# Side-chain replacements in a minibinder against a DUF1801 domain-containing protein

The target is a DUF1801 domain-containing protein.

Target sequence: MAKNNKPASEEQVADYLGKLDHPLKDVVEALREIVLATDTEIGEQVKWNSPSFYYKGEMKEFDAKEYKRDIVVFNLHKKDTVLLVFPTGAVVNDKTGFLEGKYPDGRRMAKFSAIDEVQIKKKDLQAVLKEWLKQVEK

Starting minibinder: LEEYLEEIINIIENLSNDDLVQELKFLLWGIEFLKGEENPELIKKILREMLKIVREIGKGRYSEEEIEELEKVIEEFEKSVQ

The two are predicted to dock like this:
């Protein structure tokens, strides 16, 4: 019986980061640590050719089209920006102003351009992530 | 720019929302948020990435008509970026 040789999800992201050629790599790594540290039920994987973070705990059965497990994905196309994309960010009642956009499909955004912004915005990012996790239907 | 984004989104919304369509949406969301006259080459780069996804991975998942329609709009969008 052939075994699955695909690396574990966390090894995928570590391998991706090891190969990453991005001027804000230190920002990406710091944000990854903050996201994972927020809750033990946040997992990581490479999805859409990007560092991706998802809820790995128990939840109600759902339609795969609904982005029910996807929390935040990093878009790294722009060299001076780390763009955080929250596919269902609208479920968060964000009173801090951290989330940007008011898209009808429910997605929200945040961006980082320097390492010092990570520490300034750390609490707001973690508050958004915790609030998102509270909306998970179990 | 917005007209092309809407057209691509309308085409994609009629497709099965598999991981490929989700990746295309992710790339479009990036274009929409990072757009602006200051970085047309970034937009072109992302659109070329989308074309590669459609051409190389879309076959066997979507009809030939759906792929050709999507390719055409993405190509027109890329040419319009300046």
């Amino acid at each position: 019986m052939a075994k699955n040789n695909k690396p574990a999800s966390e090894e995928q992201v570590a391998d991706y980061l090891g190969k990453l050629d991005h001027p804000l790599k230190d920002v990406v790594e710091a944000l990854r640590e903050i996201v994972l540290a927020t809750d033990t039920e946040i997992g990581e994987q490479v999805k859409w050719n990007s560092p991706s973070f998802y809820y790995k705990g128990e939840m109600k059965e759902f339609d795969a089209k609904e982005y029910k497990r996807d929390i935040v994905v990093f878009n790294l196309h722009k060299k001076d920006t780390v763009l955080l994309v929250f596919p269902t960010g609208a479920v968060v009642n964000d009173k801090t102003g951290f989330l940007e956009g008011k898209y009808p499909d429910g997605r929200r955004m945040a961006k980082f351009s320097a390492i010092d912004e990570v520490q300034i915005k750390k609490k707001d990012l973690q508050a958004v992530l915790k609030e998102w996790l509270k909306q998970v239907e179990k | 720019l917005e007209e092309y984004l809407e057209e691509i989104i309308n085409i994609i919304e009629n497709l099965s929302n598999d991981d490929l369509v989700q990746e295309l949406k992710f790339l479009l969301w990036g274009i929409e948020f990072l757009k602006g006259e200051e970085n047309p080459e970034l937009i072109k780069k992302i659109l070329r990435e989308m074309l590669k996804i459609v051409r190389e991975i879309g076959k066997g998942r979507y009809s030939e008509e759906e792929i050709e329609e999507l390719e055409k709009v993405i190509e027109e969008f890329e040419k319009s970026v300046q």

Every structure and binding outcome described here is computed, not measured.

## The target's H77–K78 loop

Step 1 applies I9→A + K25→R + L27→H + N39→E to the starting binder. K25 and L27, in helix 2, graze target Y67 and H77 respectively, while I9 and N39 have no stable partner. Given these replacements, the model would expect improved binding, and the variant becomes the baseline, the best design so far and the parent of later steps.

R25 hydrogen-bonds to target Y67, H27 packs against and hydrogen-bonds to target H77, and E39 rests on target K78, although binder E49 no longer packs on H77. Polar groups that reach these loops plausibly help, but their contributions cannot be separated.

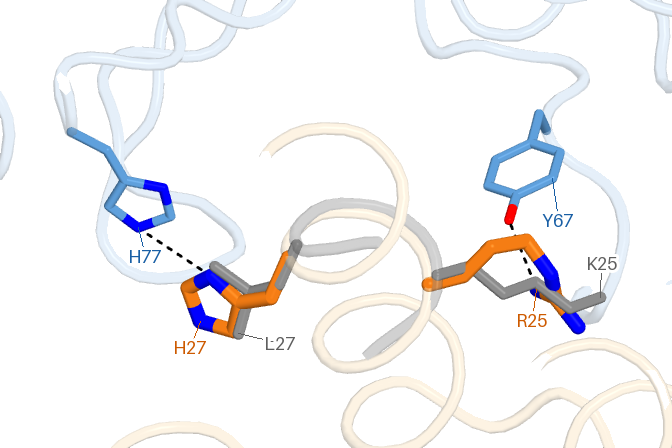
L27→H and K25→R beside target Y67 and H77, with old side chains gray, new ones orange and target residues blue. Dashes in these pictures mark polar contacts in a single prediction; the text counts only contacts that most of the models share.

Step 2 makes I46→V + E49→I in helix 3, where I46 packs against target H77 and E49 brushes it. The pair appears detrimental to predicted binding and is dropped. Neither new residue holds a contact, and the binder shifts so that its E7 and I11 meet H77 instead. Valine may be too short to do the work of isoleucine.

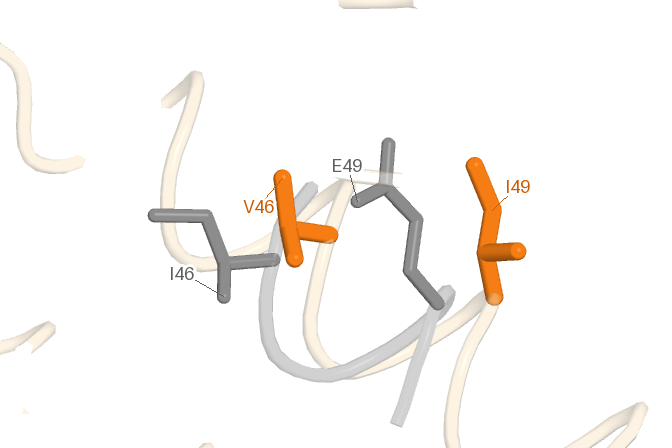
I46→V and E49→I, with the old binder laid onto the new pose and no target residue near enough to draw.

Step 3 combines E23→R + W29→F + L42→R + I46→T. E23 lies against target W48, L42 against target H77 and K78, and I46 against H77. W29 covers target V85, P87 and R107 and hydrogen-bonds to target D105. For this variant, the predicted strength of binding shrinks sharply, and the baseline stands. No reliable pose emerges, so explanation rests on chemistry alone: phenylalanine lacks the indole's hydrogen-bond donor, and R42 would bring positive charge toward K78.

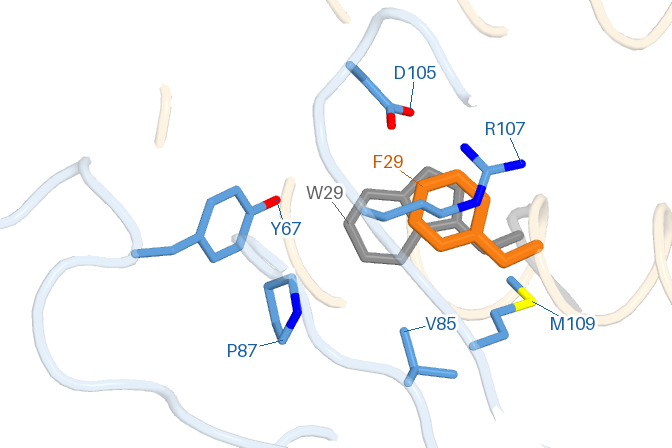
W29→F laid onto the earlier pose, among target Y67, V85, P87, D105, R107 and M109.

Step 4 introduces D19→L + E37→V + E39→N + I46→N. D19 skims target W48, E37 forms a salt bridge with target K78, E39 packs on that lysine, and I46 on target H77. The model would expect greatly diminished binding, and the set is discarded. The binder cannot be placed with confidence; removing both carboxylates near K78 is one plausible cause.

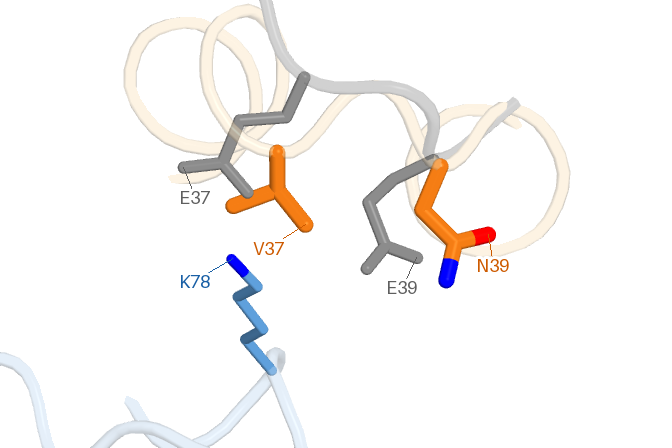
E37→V and E39→N laid onto the earlier pose, beside target K78.

## The central strands and their flanking loops

Step 5 tests N17→Y + R25→V + F33→Y + E37→R. N17 packs on target K65 and hydrogen-bonds to its backbone, R25 bonds to target Y67, F33 sits on target L83, M109 and K111, and E37 pairs with target K78. The combination appears highly detrimental to modelled binding and is not kept. No dependable pose results. Among several possible causes, R37 would turn attraction to K78 into repulsion.

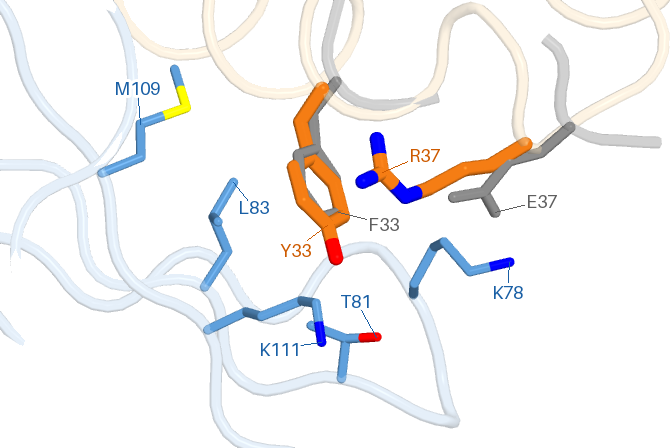
F33→Y and E37→R near target K78, T81, L83, M109 and K111.

Step 6 makes E32→W + L34→G, replacing a salt-bridge partner of target R107 and a leucine that packs on target K78. The computed strength of binding falls steeply, leaving the baseline unchanged. In a shifted pose, W32 only grazes target Y103 and G34 scarcely reaches K78. The loss of both a charge pair and a packing side chain probably matters, and glycine may also loosen helix 2.

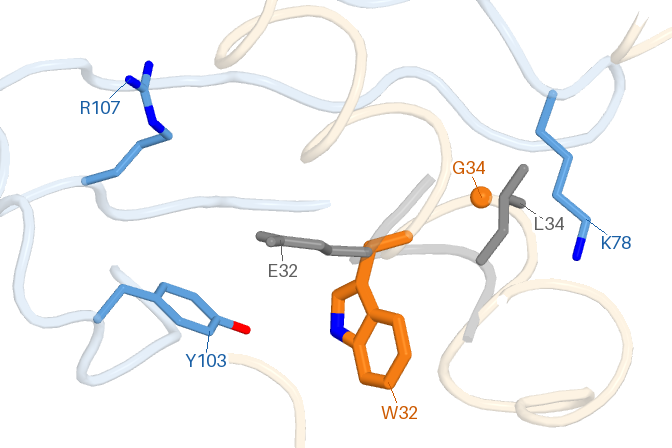
E32→W and L34→G with target K78, Y103 and R107.

Step 7 brings together N17→E + Q22→W + L42→R + I46→L. N17 engages target K65, Q22 packs on target W48 and Y67, and L42 and I46 meet the target's H77–K78 loop. Given these replacements, the model would expect much weaker binding, so none is retained.

W22 keeps the old partners and adds target P87, but the other new residues make no lasting contact. The binder shifts, and its W29 loses both P87 and the bond to target D105. The added tryptophan may compete with W29 for the same surface.

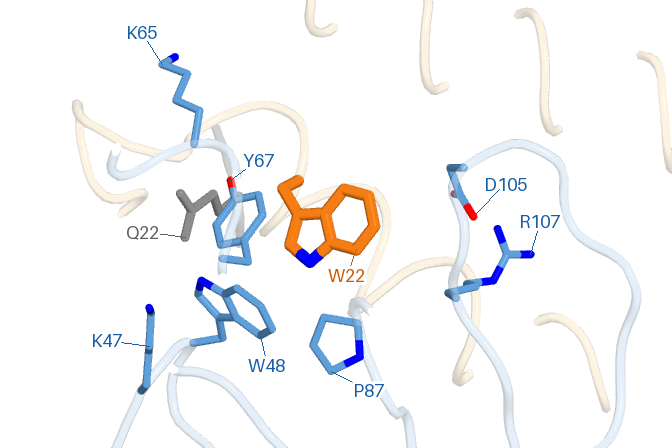
Q22→W among target W48, K65, Y67, P87, D105 and R107.

Step 8 applies E23→S + F33→Y + E37→K + L42→F. E23 touches target W48, F33 covers target L83, M109 and K111, and E37 and L42 both contact target K78. The set appears detrimental to predicted binding and is abandoned. S23 stays on W48 and Y33 finds a hydrogen bond to target E100, but the pose moves and both K37 and F42 disengage. As in step 5, a positive residue at binder position 37 seems poorly matched to K78.

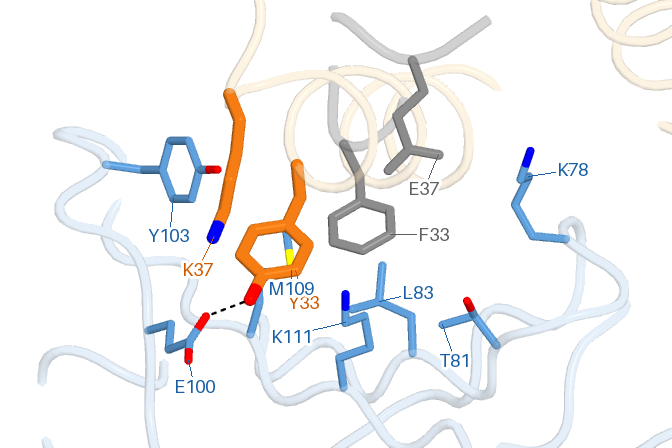
F33→Y and E37→K near target K78, L83, E100, M109 and K111.

Step 9 makes N17→E + D19→V + W29→L + L42→Y. The original residues respectively bond to target K65, skim target W48, span target V85, P87, D105 and R107, and pack on target H77 and K78. Predicted binding strength shrinks greatly, and the baseline is retained. There is no trustworthy pose to inspect, but leucine offers neither the breadth nor the donor of tryptophan, which may contribute.

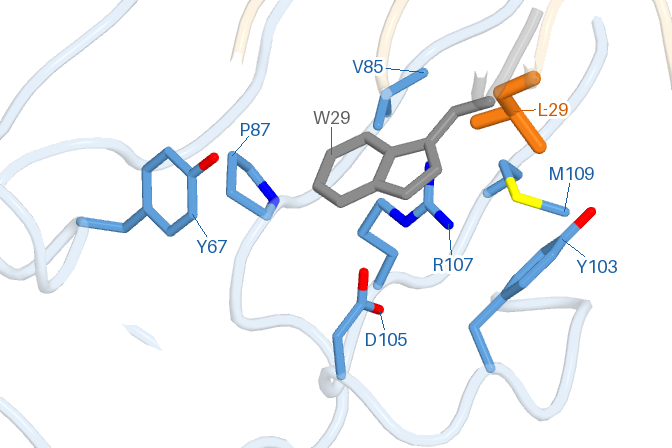
W29→L with target Y67, V85, P87, Y103, D105, R107 and M109.

## The target surface around W48, K65 and Y67

Step 10 pairs L20→E + Q22→L. L20 has no stable target partner, whereas Q22 lies on target W48 and Y67. The model would expect diminished binding, and the pair is set aside. L22 keeps these contacts and adds target K65, yet the hydrogen bonds from binder N17, R25 and H27 disappear. E20 makes no steady target contact, so any harm it does is probably indirect, perhaps through the binder's own packing.

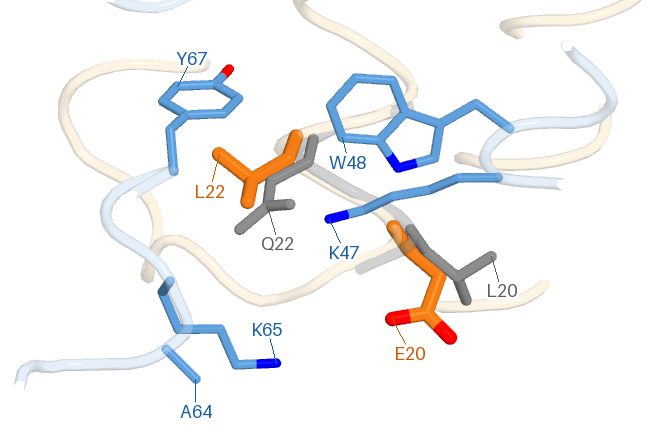
Q22→L and L20→E near target W48, A64, K65 and Y67.

Step 11 combines D19→E + Q22→R + F26→Y + G30→K along helix 2. D19 and G30 lightly touch target W48 and N75 respectively, Q22 packs on target W48 and Y67, and F26 rests on target W48, S50, V73, N75 and V85. These replacements appear severely detrimental to computed binding and are rejected. The model finds no convincing pose. A hydroxyl against the valines, or a long lysine where glycine faced the strands, could be hard to accommodate.

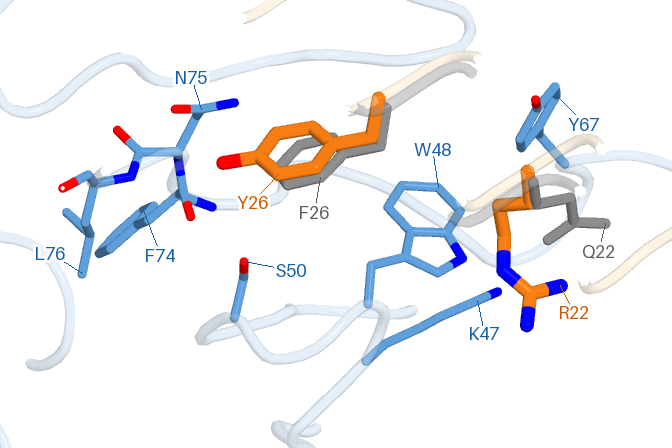
F26→Y and Q22→R laid onto the earlier pose, near target W48, S50, Y67 and N75.

Step 12 introduces N17→M + E32→V + L34→K + L42→F. N17 bonds to target K65, E32 pairs with target R107, L34 packs on target K78, and L42 on target H77 and K78. For this variant, the expected strength of binding drops sharply, and the baseline holds. The binder adopts a different pose, in which K34 forms a salt bridge with target E100 and the other new residues lack steady partners. That bridge apparently cannot offset the anchors given up.

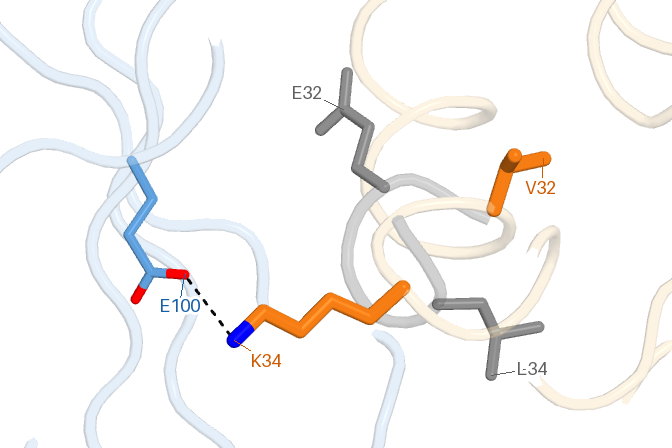
L34→K and E32→V with target E100, the old binder laid onto the new pose.

Step 13 tests N17→S + F26→M + E39→D + L42→M. N17 contacts target K65, F26 occupies the patch around target W48, V73 and V85, and E39 and L42 meet target K78. Given this set, the model would expect diminished binding, and it is not carried forward.

The pose slides, with M26 leaving the valines to lie on target W48, Y67 and P87. S17 hardly reaches K65, D39 disengages, and M42 keeps only target H77. Shorter polar groups and the loss of a rigid ring may together seat the binder less well.

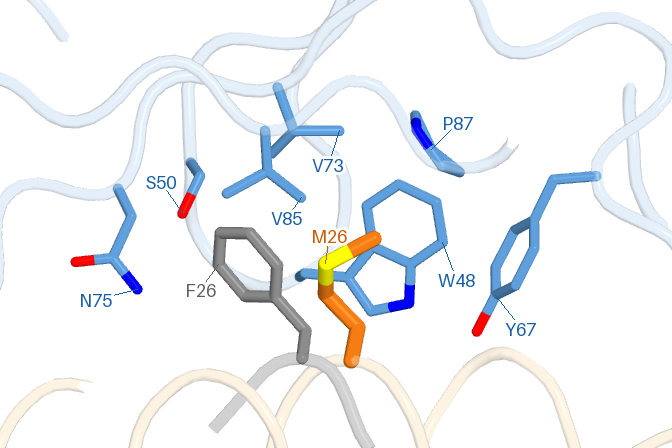
F26→M among target W48, S50, Y67, V73, N75, V85 and P87.

Step 14 applies D18→A + Q22→L + G36→E + E38→G. Only Q22 has stable partners beforehand, target W48 and Y67. The combination appears beneficial to predicted binding and becomes the new baseline.

A18 packs on target A64 and K65, while L22 lies along target K65, E66 and Y67 and makes a backbone hydrogen bond with Y67. Binder E13 and L15 form backbone bonds with K65 as the bond from binder N17 is lost, and binder R25 trades its bond to Y67 for one to the K65 backbone. E36 hydrogen-bonds to target Y103, and G38 remains free. A small nonpolar residue at position 18 may let the target loop settle closer. Since Q22→L also appeared in step 10, its value seems to depend on the accompanying replacements.

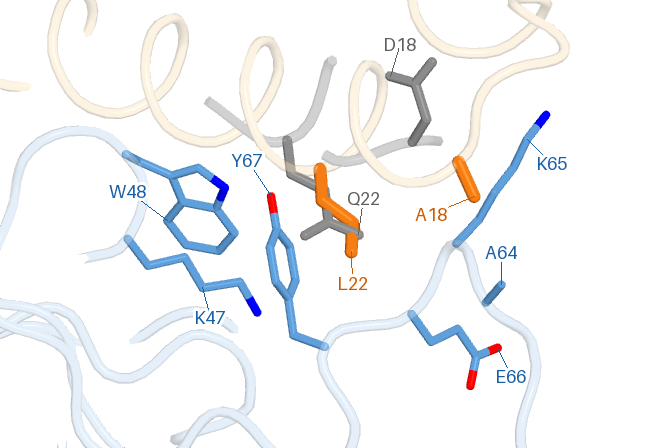
Q22→L and D18→A beside target W48, A64, K65, E66 and Y67.

## The K65 loop and the patch around target L83

Step 15 makes L15→I + R25→K + F33→E + L42→K. L15 and R25 bond to target K65 through backbone interactions, with R25 also packing on target Y67. F33 contacts target K78, L83 and K111, and L42 touches K78. The modelled strength of binding shrinks greatly, so the baseline is kept. No pose is reliable, but a carboxylate over L83 and a lysine beside K78 are both plausible liabilities.

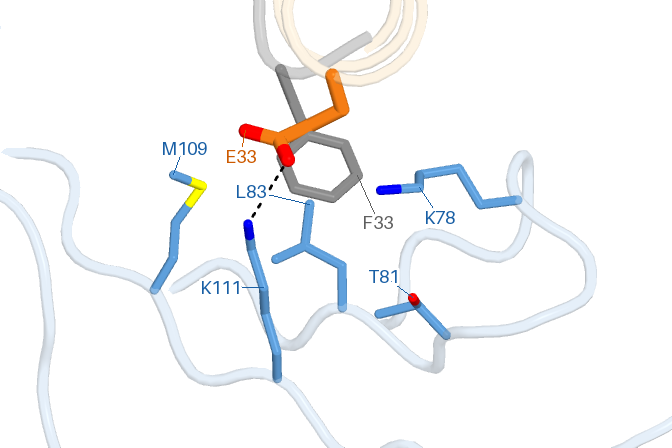
F33→E with target K78, T81, L83, M109 and K111.

Step 16 combines A18→Y + R25→L + F33→W + E37→D. A18 and R25 hold the target's K65 loop, F33 sits on target K78, L83 and K111, and E37 forms salt bridges with both lysines. The model would expect greatly diminished binding, and the variant is discarded.

W33 spreads over target N75, K78, T81 and L83, but D37 no longer reaches K111. Y18 loses target A64, L25 only brushes target Y67, and binder E13, L15 and V21 release K65. Disruption at that loop may account for much of the decline.

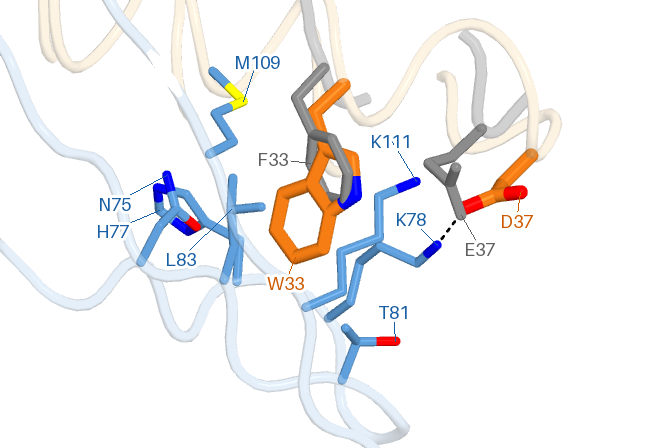
F33→W and E37→D near target N75, H77, K78, T81, L83, M109 and K111.

Step 17 introduces E13→K + R25→E + E36→D + E39→D. E13 and R25 hydrogen-bond to target K65, E36 bonds to target Y103, and E39 forms a salt bridge with target K78. The set appears highly detrimental to predicted binding and is dropped. K13 preserves its backbone bond and E25 bonds to target Y67 instead of K65, but neither aspartate holds a contact. They carry the same charge as glutamate and probably lack its reach.

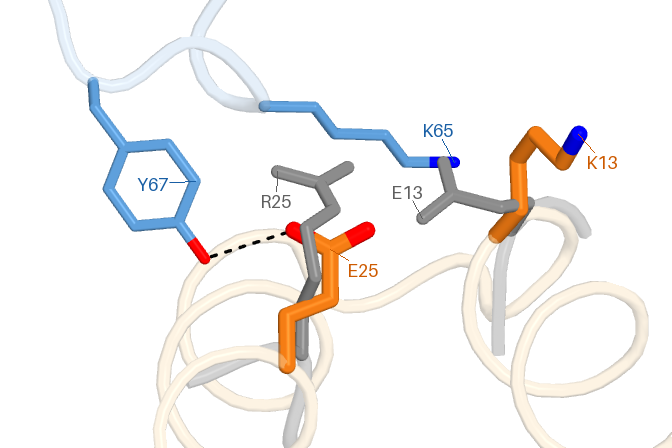
R25→E and E13→K beside target K65 and Y67.

Step 18 pairs G30→S + F33→W. G30 just touches target N75, and F33 packs on target K78, L83 and K111. For this variant, the predicted strength of binding grows, and both replacements are kept.

S30 hydrogen-bonds to N75, W33 covers target N75, K78, T81, L83 and M109, and binder L34 gains target H77. Serine seems small enough to fit while adding a polar bond, and the indole spans more of the patch. The decline in step 16 therefore probably arose from the replacements accompanying F33→W, although tryptophan is never tested alone.

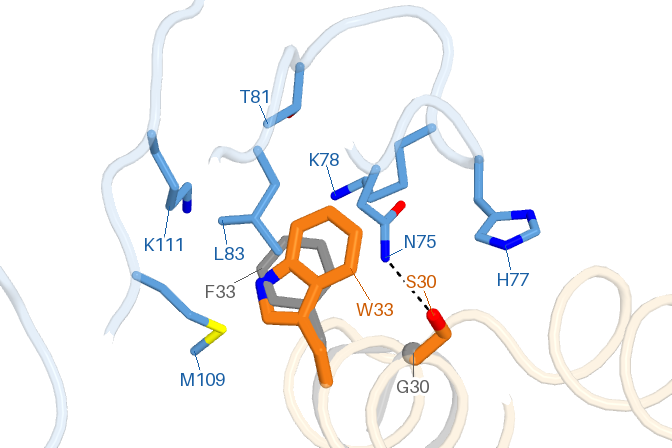
F33→W and G30→S among target N75, H77, K78, T81, L83, M109 and K111.

## What the target asks of a binder

The best design accumulates the replacements of steps 1, 14 and 18. It has a confidently modelled interface and is predicted to bind far better than the starting binder.

Final sequence: LEEYLEEIANIIENLSNADLVLELRFHLWSIEWLKEEGEPELIKKILREMLKIVREIGKGRYSEEEIEELEKVIEEFEKSVQ

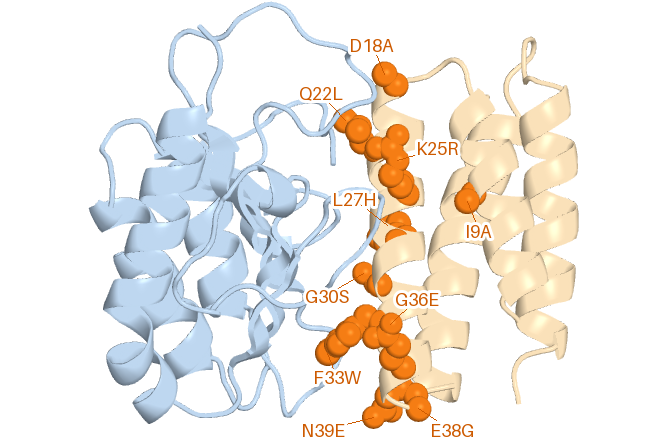
The final complex, with the target pale blue, the binder pale orange and side chains that differ from the start as orange spheres.

Because the replacements come in groups, preferences at single positions remain inferences. The predictions favor an aromatic ridge on binder helix 2, with F26 on target W48, V73 and V85, W29 on target Y67, V85 and P87 with a bond to D105, and W33 over target L83 and M109. Between them, the small S30 bonds to target N75.

Toward the target's K65 loop, the favored arrangement has a small A18, a nonpolar L22 and a long, hydrogen-bonding R25, supported by backbone bonds from binder positions 13 and 15. Glutamates suit the remaining rim: E32 for target R107, E36 for target Y103, E37 for target K78 and K111, and E39 for K78. Aliphatic binder residues L34, L42 and I46 pack against the target's H77–K78 loop.

The predictions argue against positive charge facing target K78, shortening the rim glutamates to aspartate, shrinking binder W29, and placing a charge at binder position 33. Every variant that replaces binder F26, L34, L42 or I46 is also predicted to bind less well, so the model favors leaving those side chains in place.